The binder covers a mostly helical patch of its target, a MarR-family DNA-binding transcriptional regulator from Thalassospira. An exposed phenylalanine sits among arginines and other polar side chains, with strands and a loop at the edges.

Target sequence: MKSEKSEFDLHRFLPFLMHHASEKVSLGFRDIYRDRYRMTRSEWRVLATLGQYGALTATEIVTHTGLHKTKVSRAVFSIEQRRWLRRAQNENDRRVHRLELTSQGQSAFQSLCEAGVAYDKKVRDFLGDADFKRLSDLLTKLNDL

Starting design, an 89-residue minibinder: MSVSGAIISLIILIYEMYLVLMDAIEKGSKNYEEEFNRIFEKAYSVYLSLSDEAARTGDKELKRTTDKLGRIAYRIKTQENEYHEKLQN

Folding the sequences together gives this model.
Amino acid sequence: MKSEKSEFDLHRFLPFLMHHASEKVSLGFRDIYRDRYRMTRSEWRVLATLGQYGALTATEIVTHTGLHKTKVSRAVFSIEQRRWLRRAQNENDRRVHRLELTSQGQSAFQSLCEAGVAYDKKVRDFLGDADFKRLSDLLTKLNDL
Amino acid sequence: MSVSGAIISLIILIYEMYLVLMDAIEKGSKNYEEEFNRIFEKAYSVYLSLSDEAARTGDKELKRTTDKLGRIAYRIKTQENEYHEKLQN
């Protein structure tokens, strides 16, 4: 028995397919925060972490994001220079800084959250609700592989 | 370290960040990030110490100087972000 469809095809290889699709989908949202605020991915992740969890130390941000300490330091510095976060010292330990979003930072976070919801709906509408749900379930199932 | 010594150290570190970036841009090199980040961490540590000292003492001139140096460092970092993004495209 012979099957020409059994030959390896890189463009149908699942890791290649998933990587390419992930890049394509991710670029659409990255372009939004890059074009709107000239933010890096690390800056978006730190902003979103502070927006979701409230005031955190730099160490807690490292834990939540999984970013290297240097990337967190650079992101925190940049967000602070935008006046989107502020530092507060603990009266009992002046070396402990809690970082929290300012009003401006919270507004930027909310703006990007709204853009994220709209972007996710755009992807969902492109695929159709049934196919989007099936894809989400299958991707979740793959995390157990 | 004295406040004056910390200010001088921060200036030197910011200048070193600038030089590392300019050399990378001139050569079209991608091999600069580790050195740039190492210098940034040192500069950031000094920046935070000066910022804390200004807050502790209420020294407005120190705060203005520290903020000015921070803005200069931010311009260099922004330029580095743009270069890094250019290398990915």
């Amino acid at each position: 028995m012979k099957s020409e469809k059994s030959e390896f095809d890189l463009h149908r290889f699942l890791p290649f397919l998933m990587h390419h699709a992930s890049e394509k989908v991710s670029l659409g949202f990255r372009d939004i925060y890059r074009d709107r605020y000239r933010m890096t991915r690390s800056e978006w992740r730190v902003l979103a972490t502070l927006g979701q969890y409230g005031a955190l130390t730099a160490t807690e941000i490292v834990t939540h994001t999984g970013l290297h300490k240097t990337k967190v330091s650079r992101a925190v510095f940049s967000i602070e220079q935008r006046r989107w976060l502020r530092r507060a010292q603990n009266e009992n330990d002046r070396r402990v800084h809690r970082l929290e979003l300012t009003s401006q930072g919270q507004s930027a976070f909310q703006s990007l959250c709204e853009a994220g919801v709209a972007y996710d709906k755009k992807v969902r509408d492109f695929l159709g609700d049934a196919d989007f749900k099936r894809l989400s379930d299958l991707l979740t199932k793959l995390n157990d592989l | 370290m004295s406040v004056s010594g910390a200010i001088i150290s921060l200036i030197i570190l910011i200048y070193e960040m600038y030089l590392v970036l300019m050399d990378a841009i001139e050569k079209g090199s991608k091999n600069y990030e580790e050195e740039f980040n190492r210098i940034f961490e040192k500069a950031y540590s000094v920046y935070l110490s000066l910022s804390d000292e200004a807050a502790r003492t209420g020294d407005k001139e120190l705060k203005r100087t520290t903020d000015k140096l921070g803005r200069i460092a931010y311009r260099i970092k922004t330029q580095e972000n743009e270069y890094h993004e250019k290398l990915q495209n």

Helices 2 and 3 of the binder lie against the target helix bearing Ser73, Arg74, Phe77 and Gln81, and helix 2 also reaches the target's strand residues Arg87 and His97. All structures and binding effects here are computed predictions, not measurements. Each variant mutates the running best, initially the starting design.

Q: Is the predicted effect of Tyr44Phe with Tyr74Phe on affinity positive, negative, or null?

A: Strongly negative. Binder Tyr44 rests on target Ser73 and Phe77 and hydrogen-bonds to Arg87, while binder Tyr74 lies against target Phe77, Ser78 and Gln81. With both hydroxyls gone, no reliable complex emerges. At least one hydroxyl may matter, but the pair cannot show which.

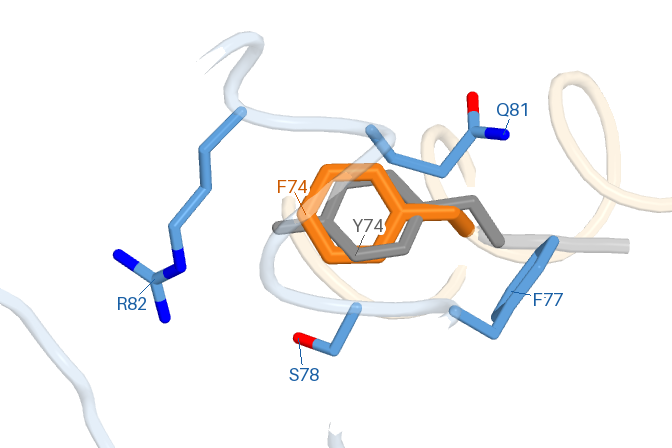
Tyr74Phe, with the old side chain gray, the new one orange, and target Phe77, Ser78, Gln81 and Arg82 blue. Only one of the repeated predictions is pictured each time, with dashes for its possible hydrogen bonds; the text follows the consensus of the predictions, so the two can differ.

Q: Do Asp52Pro and Glu85Gly hurt binding?

A: Yes, predicted binding suffers badly. Binder Asp52 hydrogen-bonds to target His97, and binder Glu85 forms a salt bridge with target Arg34; the variant has no dependable placement. Proline and glycine both tend to destabilize helices, so the fold may suffer along with these contacts.

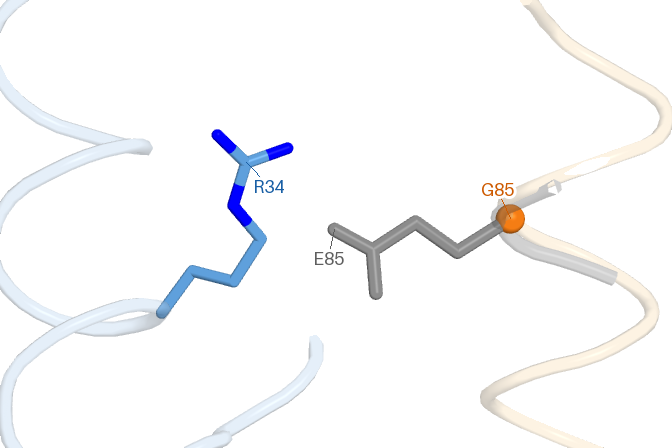
Glu85Gly, overlaid on the earlier pose beside target Arg34.

Q: How would binding shift if the binder took on Tyr44Gln and Ala73Leu?

A: It is predicted to weaken sharply. Both original side chains touch target Phe77, and the variant cannot be placed with confidence. Glutamine may cover that ring poorly, or leucine may crowd it.

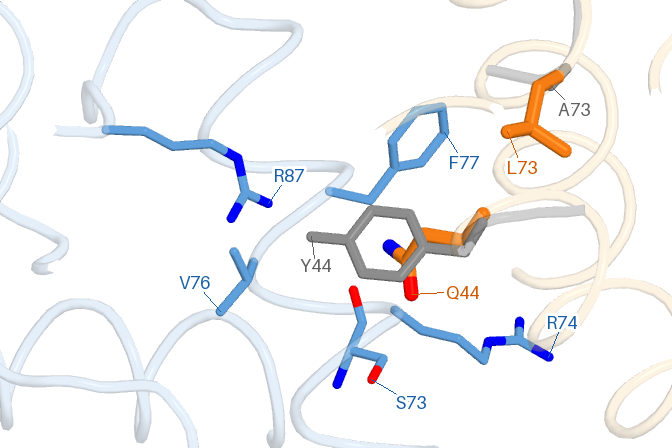
Tyr44Gln and Ala73Leu, overlaid on the earlier pose near target Ser73, Phe77 and Arg87.

Q: With Ser4Leu and Ile39Val, is binding tightened or loosened?

A: Tightened, according to the prediction, and both mutations enter the running best. Neither position, in binder helices 1 and 2 respectively, holds a lasting target contact before or after, so contacts do not explain the gain.

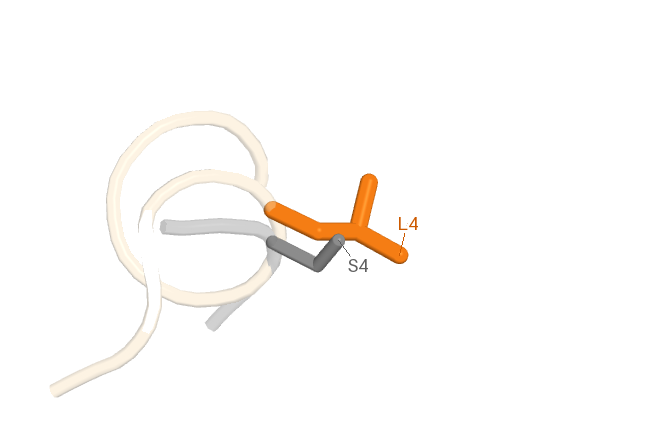
Ser4Leu, with no target residue near enough to draw.

Q: What's the expected effect of Ser9Ala and Asn81Thr on binding?

A: Positive, and both are carried forward. Binder position 9, in helix 1, stays out of steady contact. In helix 3, Asn81 touches target Thr40 and hydrogen-bonds to target Arg74, whereas threonine only grazes them. Alanine may stabilize its helix, but neither mutation can be credited alone.

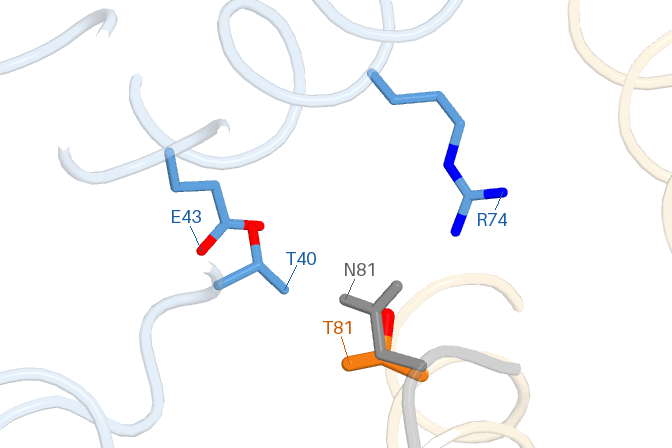
Asn81Thr beside target Thr40, Glu43 and Arg74.

Q: Is the modeled effect of Phe40Lys on affinity positive, negative, or null?

A: Negative, by a wide margin. From binder helix 2, Phe40 nestles against target Ser73, Arg74 and Phe77; lysine yields no convincing complex. It probably sacrifices aromatic packing while bringing a positive charge close to the arginine.

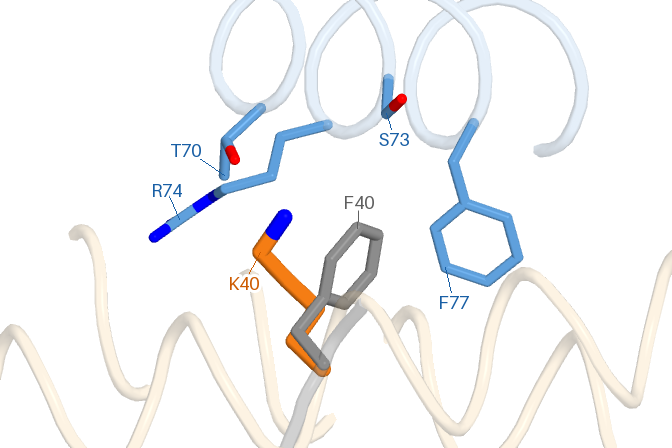
Phe40Lys, overlaid on the earlier pose near target Ser73, Arg74 and Phe77.

Q: Do Leu48Tyr and Tyr74Ser hurt binding?

A: Yes, computed binding falls steeply. Binder Leu48 leans on target Arg87, and binder Tyr74 covers target Phe77, Ser78 and Gln81. With one enlarged and the other shortened, the binder's position becomes uncertain, and either change could be responsible.

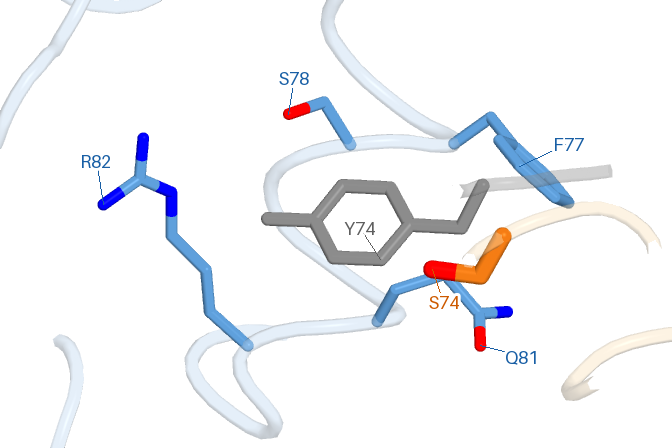
Tyr74Ser beside target Phe77, Ser78, Gln81 and Arg82.

Q: How would binding shift with Arg56Asp?

A: It is expected to weaken greatly. Arg56, in binder helix 2, lies against target Arg94 despite their like charges. Aspartate looks like the better partner, yet gives no trustworthy complex. Arginine's long reach and packing may count for more than the repulsion.

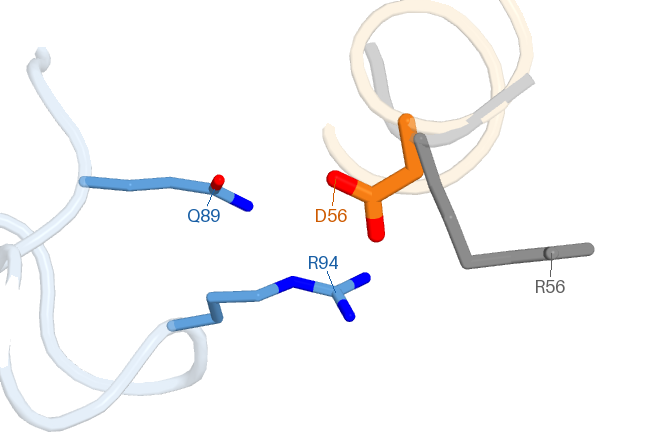
Arg56Asp, overlaid on the earlier pose near target Gln89 and Arg94.

Q: With Phe40Met and Tyr74Gln, is binding tightened or loosened?

A: Much loosened, in the model. Two binder rings that meet target Phe77 become flexible chains, and no clear binding arrangement remains. Flat, rigid side chains seem to suit this surface better, though the two effects cannot be separated.

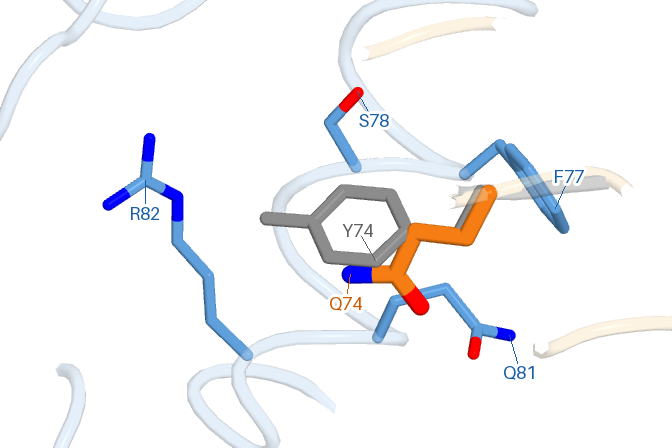
Tyr74Gln, overlaid on the earlier pose near target Phe77, Ser78 and Gln81.

Q: What's the predicted effect of Tyr74Ser alone on binding, in brief?

A: Very negative. This single change in binder helix 3 is enough to leave the complex in doubt. Serine keeps a hydroxyl but is presumably too short to span target Phe77, Ser78 and Gln81 as tyrosine does.

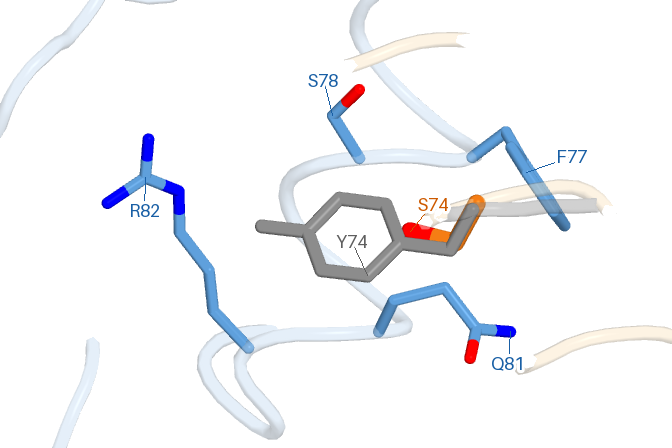
Tyr74Ser, overlaid on the earlier pose near target Phe77, Ser78 and Gln81.

Q: Is the computed effect of Asp52Trp on affinity positive, negative, or null?

A: About null, so the running best stands. Binder Asp52 forms a salt bridge with target Arg87 and a hydrogen bond with His97; tryptophan instead rests on target Gln89 and His97. Target Arg87 also trades a hydrogen bond with binder Ser51 for one with binder Tyr44. The gains and losses plausibly cancel.

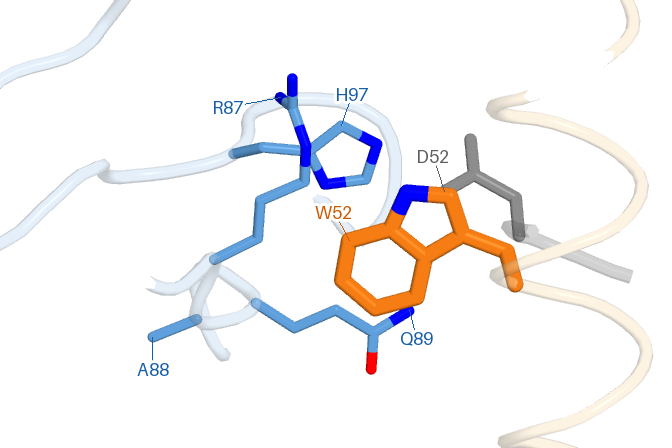
Asp52Trp beside target Arg87, Gln89 and His97.

Q: Does Leu48Tyr alone hurt binding?

A: Yes, it severely hurts predicted binding. Like leucine, tyrosine at this helix 2 position touches target Arg87, and it adds packing against target Phe77 and Glu80, with a hydrogen bond to the latter. Binder Arg56 also loses its close approach to target Arg94. These contacts do not readily explain the drop.

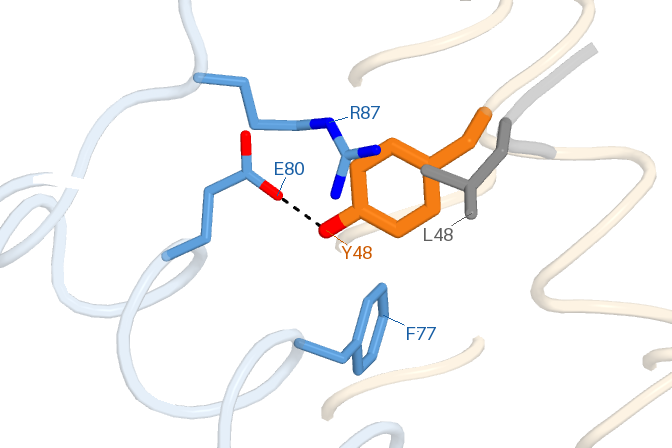
Leu48Tyr beside target Phe77, Glu80 and Arg87.

Q: How would binding shift if the binder took on Leu48Tyr and Tyr74Asp?

A: Modeled binding would weaken drastically, with no credible placement. Leu48Tyr, beside target Arg87, is already harmful alone, and a short, charged aspartate is unlikely to replace the binder's ring against target Phe77.

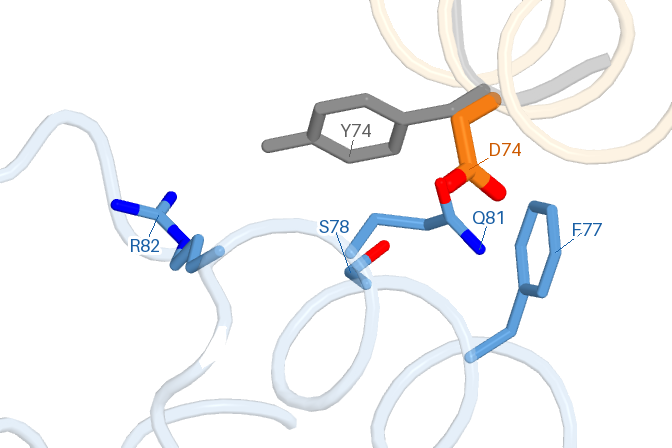
Tyr74Asp, overlaid on the earlier pose near target Phe77, Ser78 and Gln81.

Q: With Tyr44Asn, is binding tightened or loosened?

A: Greatly loosened, by the look of the prediction. In the running best, Tyr44 of helix 2 sits on target Ser73 and Phe77; with asparagine, the docking is unreliable. A small polar group probably makes a poor partner for the target's nonpolar ring.

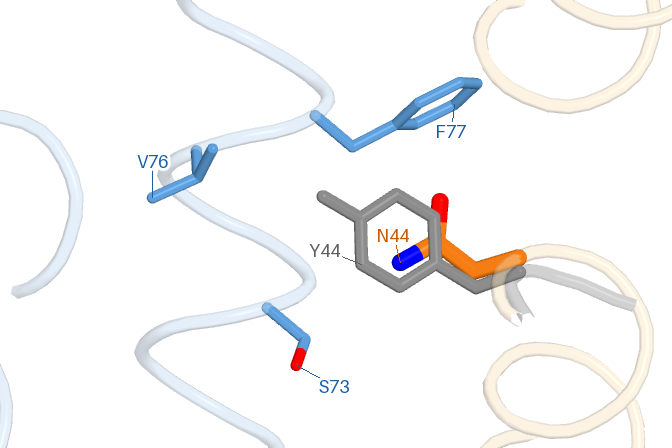
Tyr44Asn, overlaid on the earlier pose near target Ser73, Val76 and Phe77.

Q: What's the modeled effect of Lys77Val on binding?

A: Positive, and the mutation joins the running best. Lys77, in binder helix 3, forms a salt bridge with target Glu43 and a hydrogen bond with target Ser78, but also presses against the positively charged target Arg74. Valine just brushes target Arg74, Phe77 and Ser78. Relief from repulsion may outweigh the lost polar bonds.

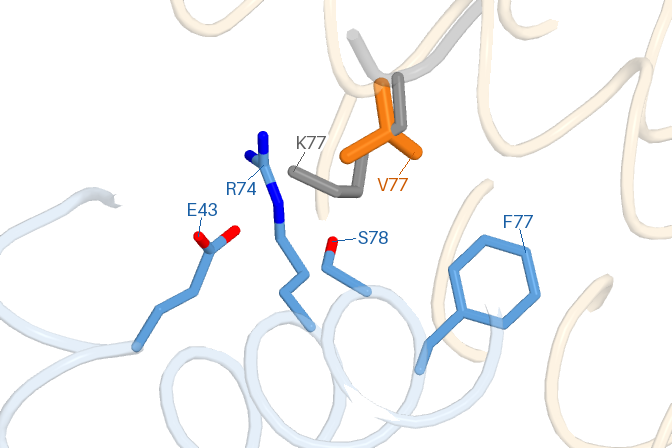
Lys77Val beside target Glu43, Arg74, Phe77 and Ser78.

Q: Is the expected effect of Glu61Lys on affinity positive, negative, or null?

A: Essentially null, and it is not kept. Neither side chain at this position in binder helix 3 engages the target consistently, which is probably why the charge reversal matters little.

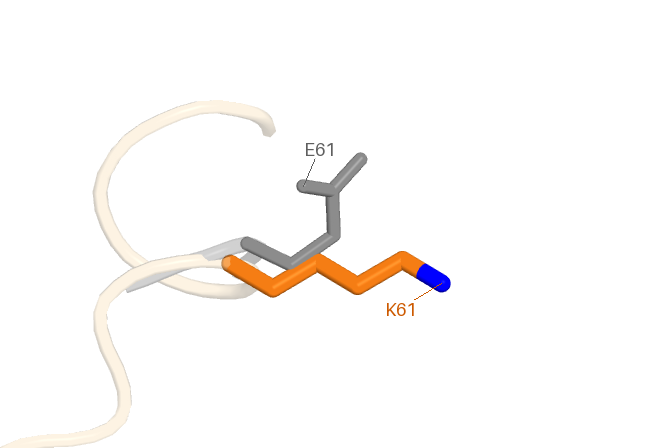
Glu61Lys, with no target residue close enough to show.

Q: Do Phe40Tyr and Gly70Leu hurt binding?

A: Yes, predicted binding is far weaker. Binder Phe40 fits against target Ser73, Arg74 and Phe77, while Gly70 in binder helix 3 skims target Phe77 and Gln81. The variant finds no well-defined seat, perhaps because there is no room for the added hydroxyl, the leucine, or both.

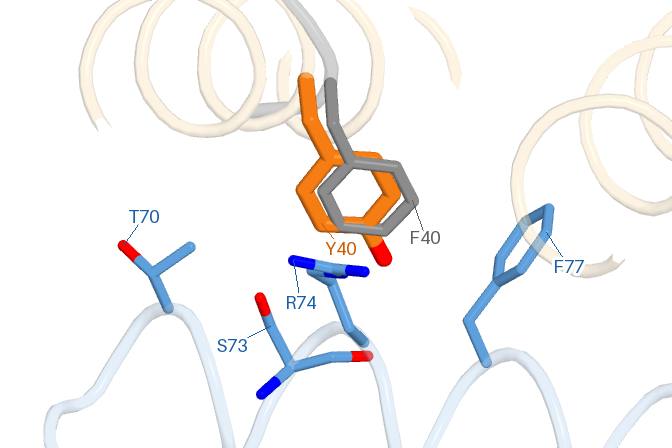
Phe40Tyr beside target Thr70, Ser73, Arg74 and Phe77.

Q: How would binding shift with Tyr44Val and Leu48Trp?

A: It is predicted to stay about level, leaving the running best unchanged. Valine keeps contact with target Phe77 but loses Ser73. Tryptophan retains target Arg87, adds target Val76 and Phe77, and hydrogen-bonds to target Glu80, while binder Ser51 loses its bond to Arg87. The larger ring may compensate for its smaller neighbor, though neither mutation is tested alone.

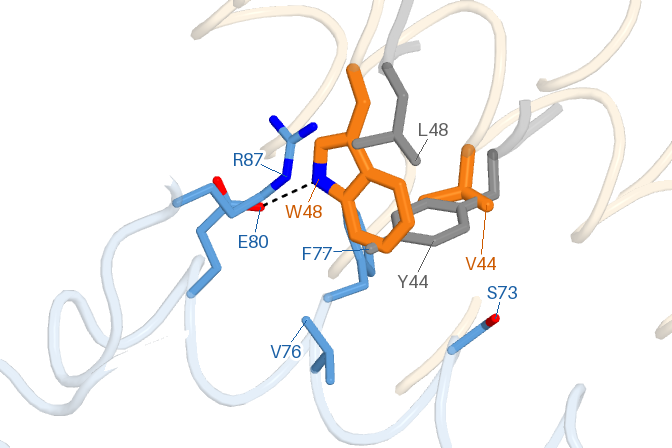
Leu48Trp and Tyr44Val beside target Ser73, Val76, Phe77, Glu80 and Arg87.

The best design overall carries Ser4Leu, Ser9Ala, Ile39Val, Lys77Val and Asn81Thr, and is predicted to bind far better than the start.

Final sequence: MSVLGAIIALIILIYEMYLVLMDAIEKGSKNYEEEFNRVFEKAYSVYLSLSDEAARTGDKELKRTTDKLGRIAYRIVTQETEYHEKLQN

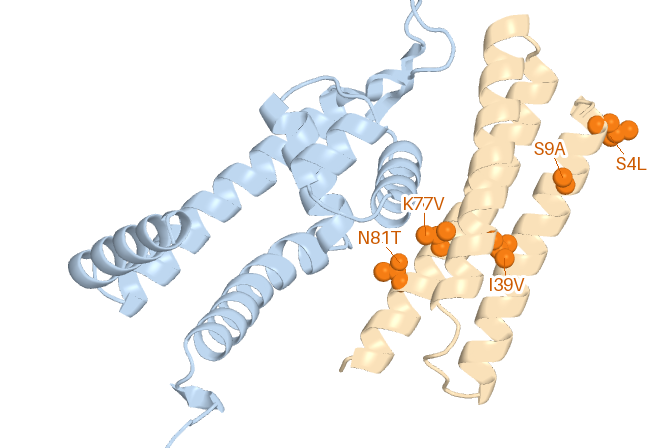
The whole final complex, with the target pale blue, the binder pale orange, and side chains that differ from the start as orange spheres.

The predictions favor a binder that surrounds target Phe77 with aromatic and nonpolar side chains: Phe40, Tyr44, Tyr47 and Tyr74, along with the small Ala73. Valine at binder position 44 is tolerated alongside Trp48. Toward the target's strands, they favor keeping binder Leu48 and Arg56, while position 52 accepts aspartate or tryptophan. At binder position 77, valine is preferred to lysine.

Polar contacts border this core in the final model. Binder Asn37, Glu80 and Thr81 engage target Arg74, the threonine now through a hydrogen bond. Binder Ser51 and Asp52 hold target Arg87, binder Glu41 meets target Thr70, and binder Glu82 pairs with target Arg38.

In the binder, the predictions argue against lysine at 40, small polar residues at 44 or 74, tyrosine at 48 and aspartate at 56. With less certainty, since these changes come only in pairs, they also discourage extra bulk at 70 or 73 and helix-breaking residues at 52 or 85.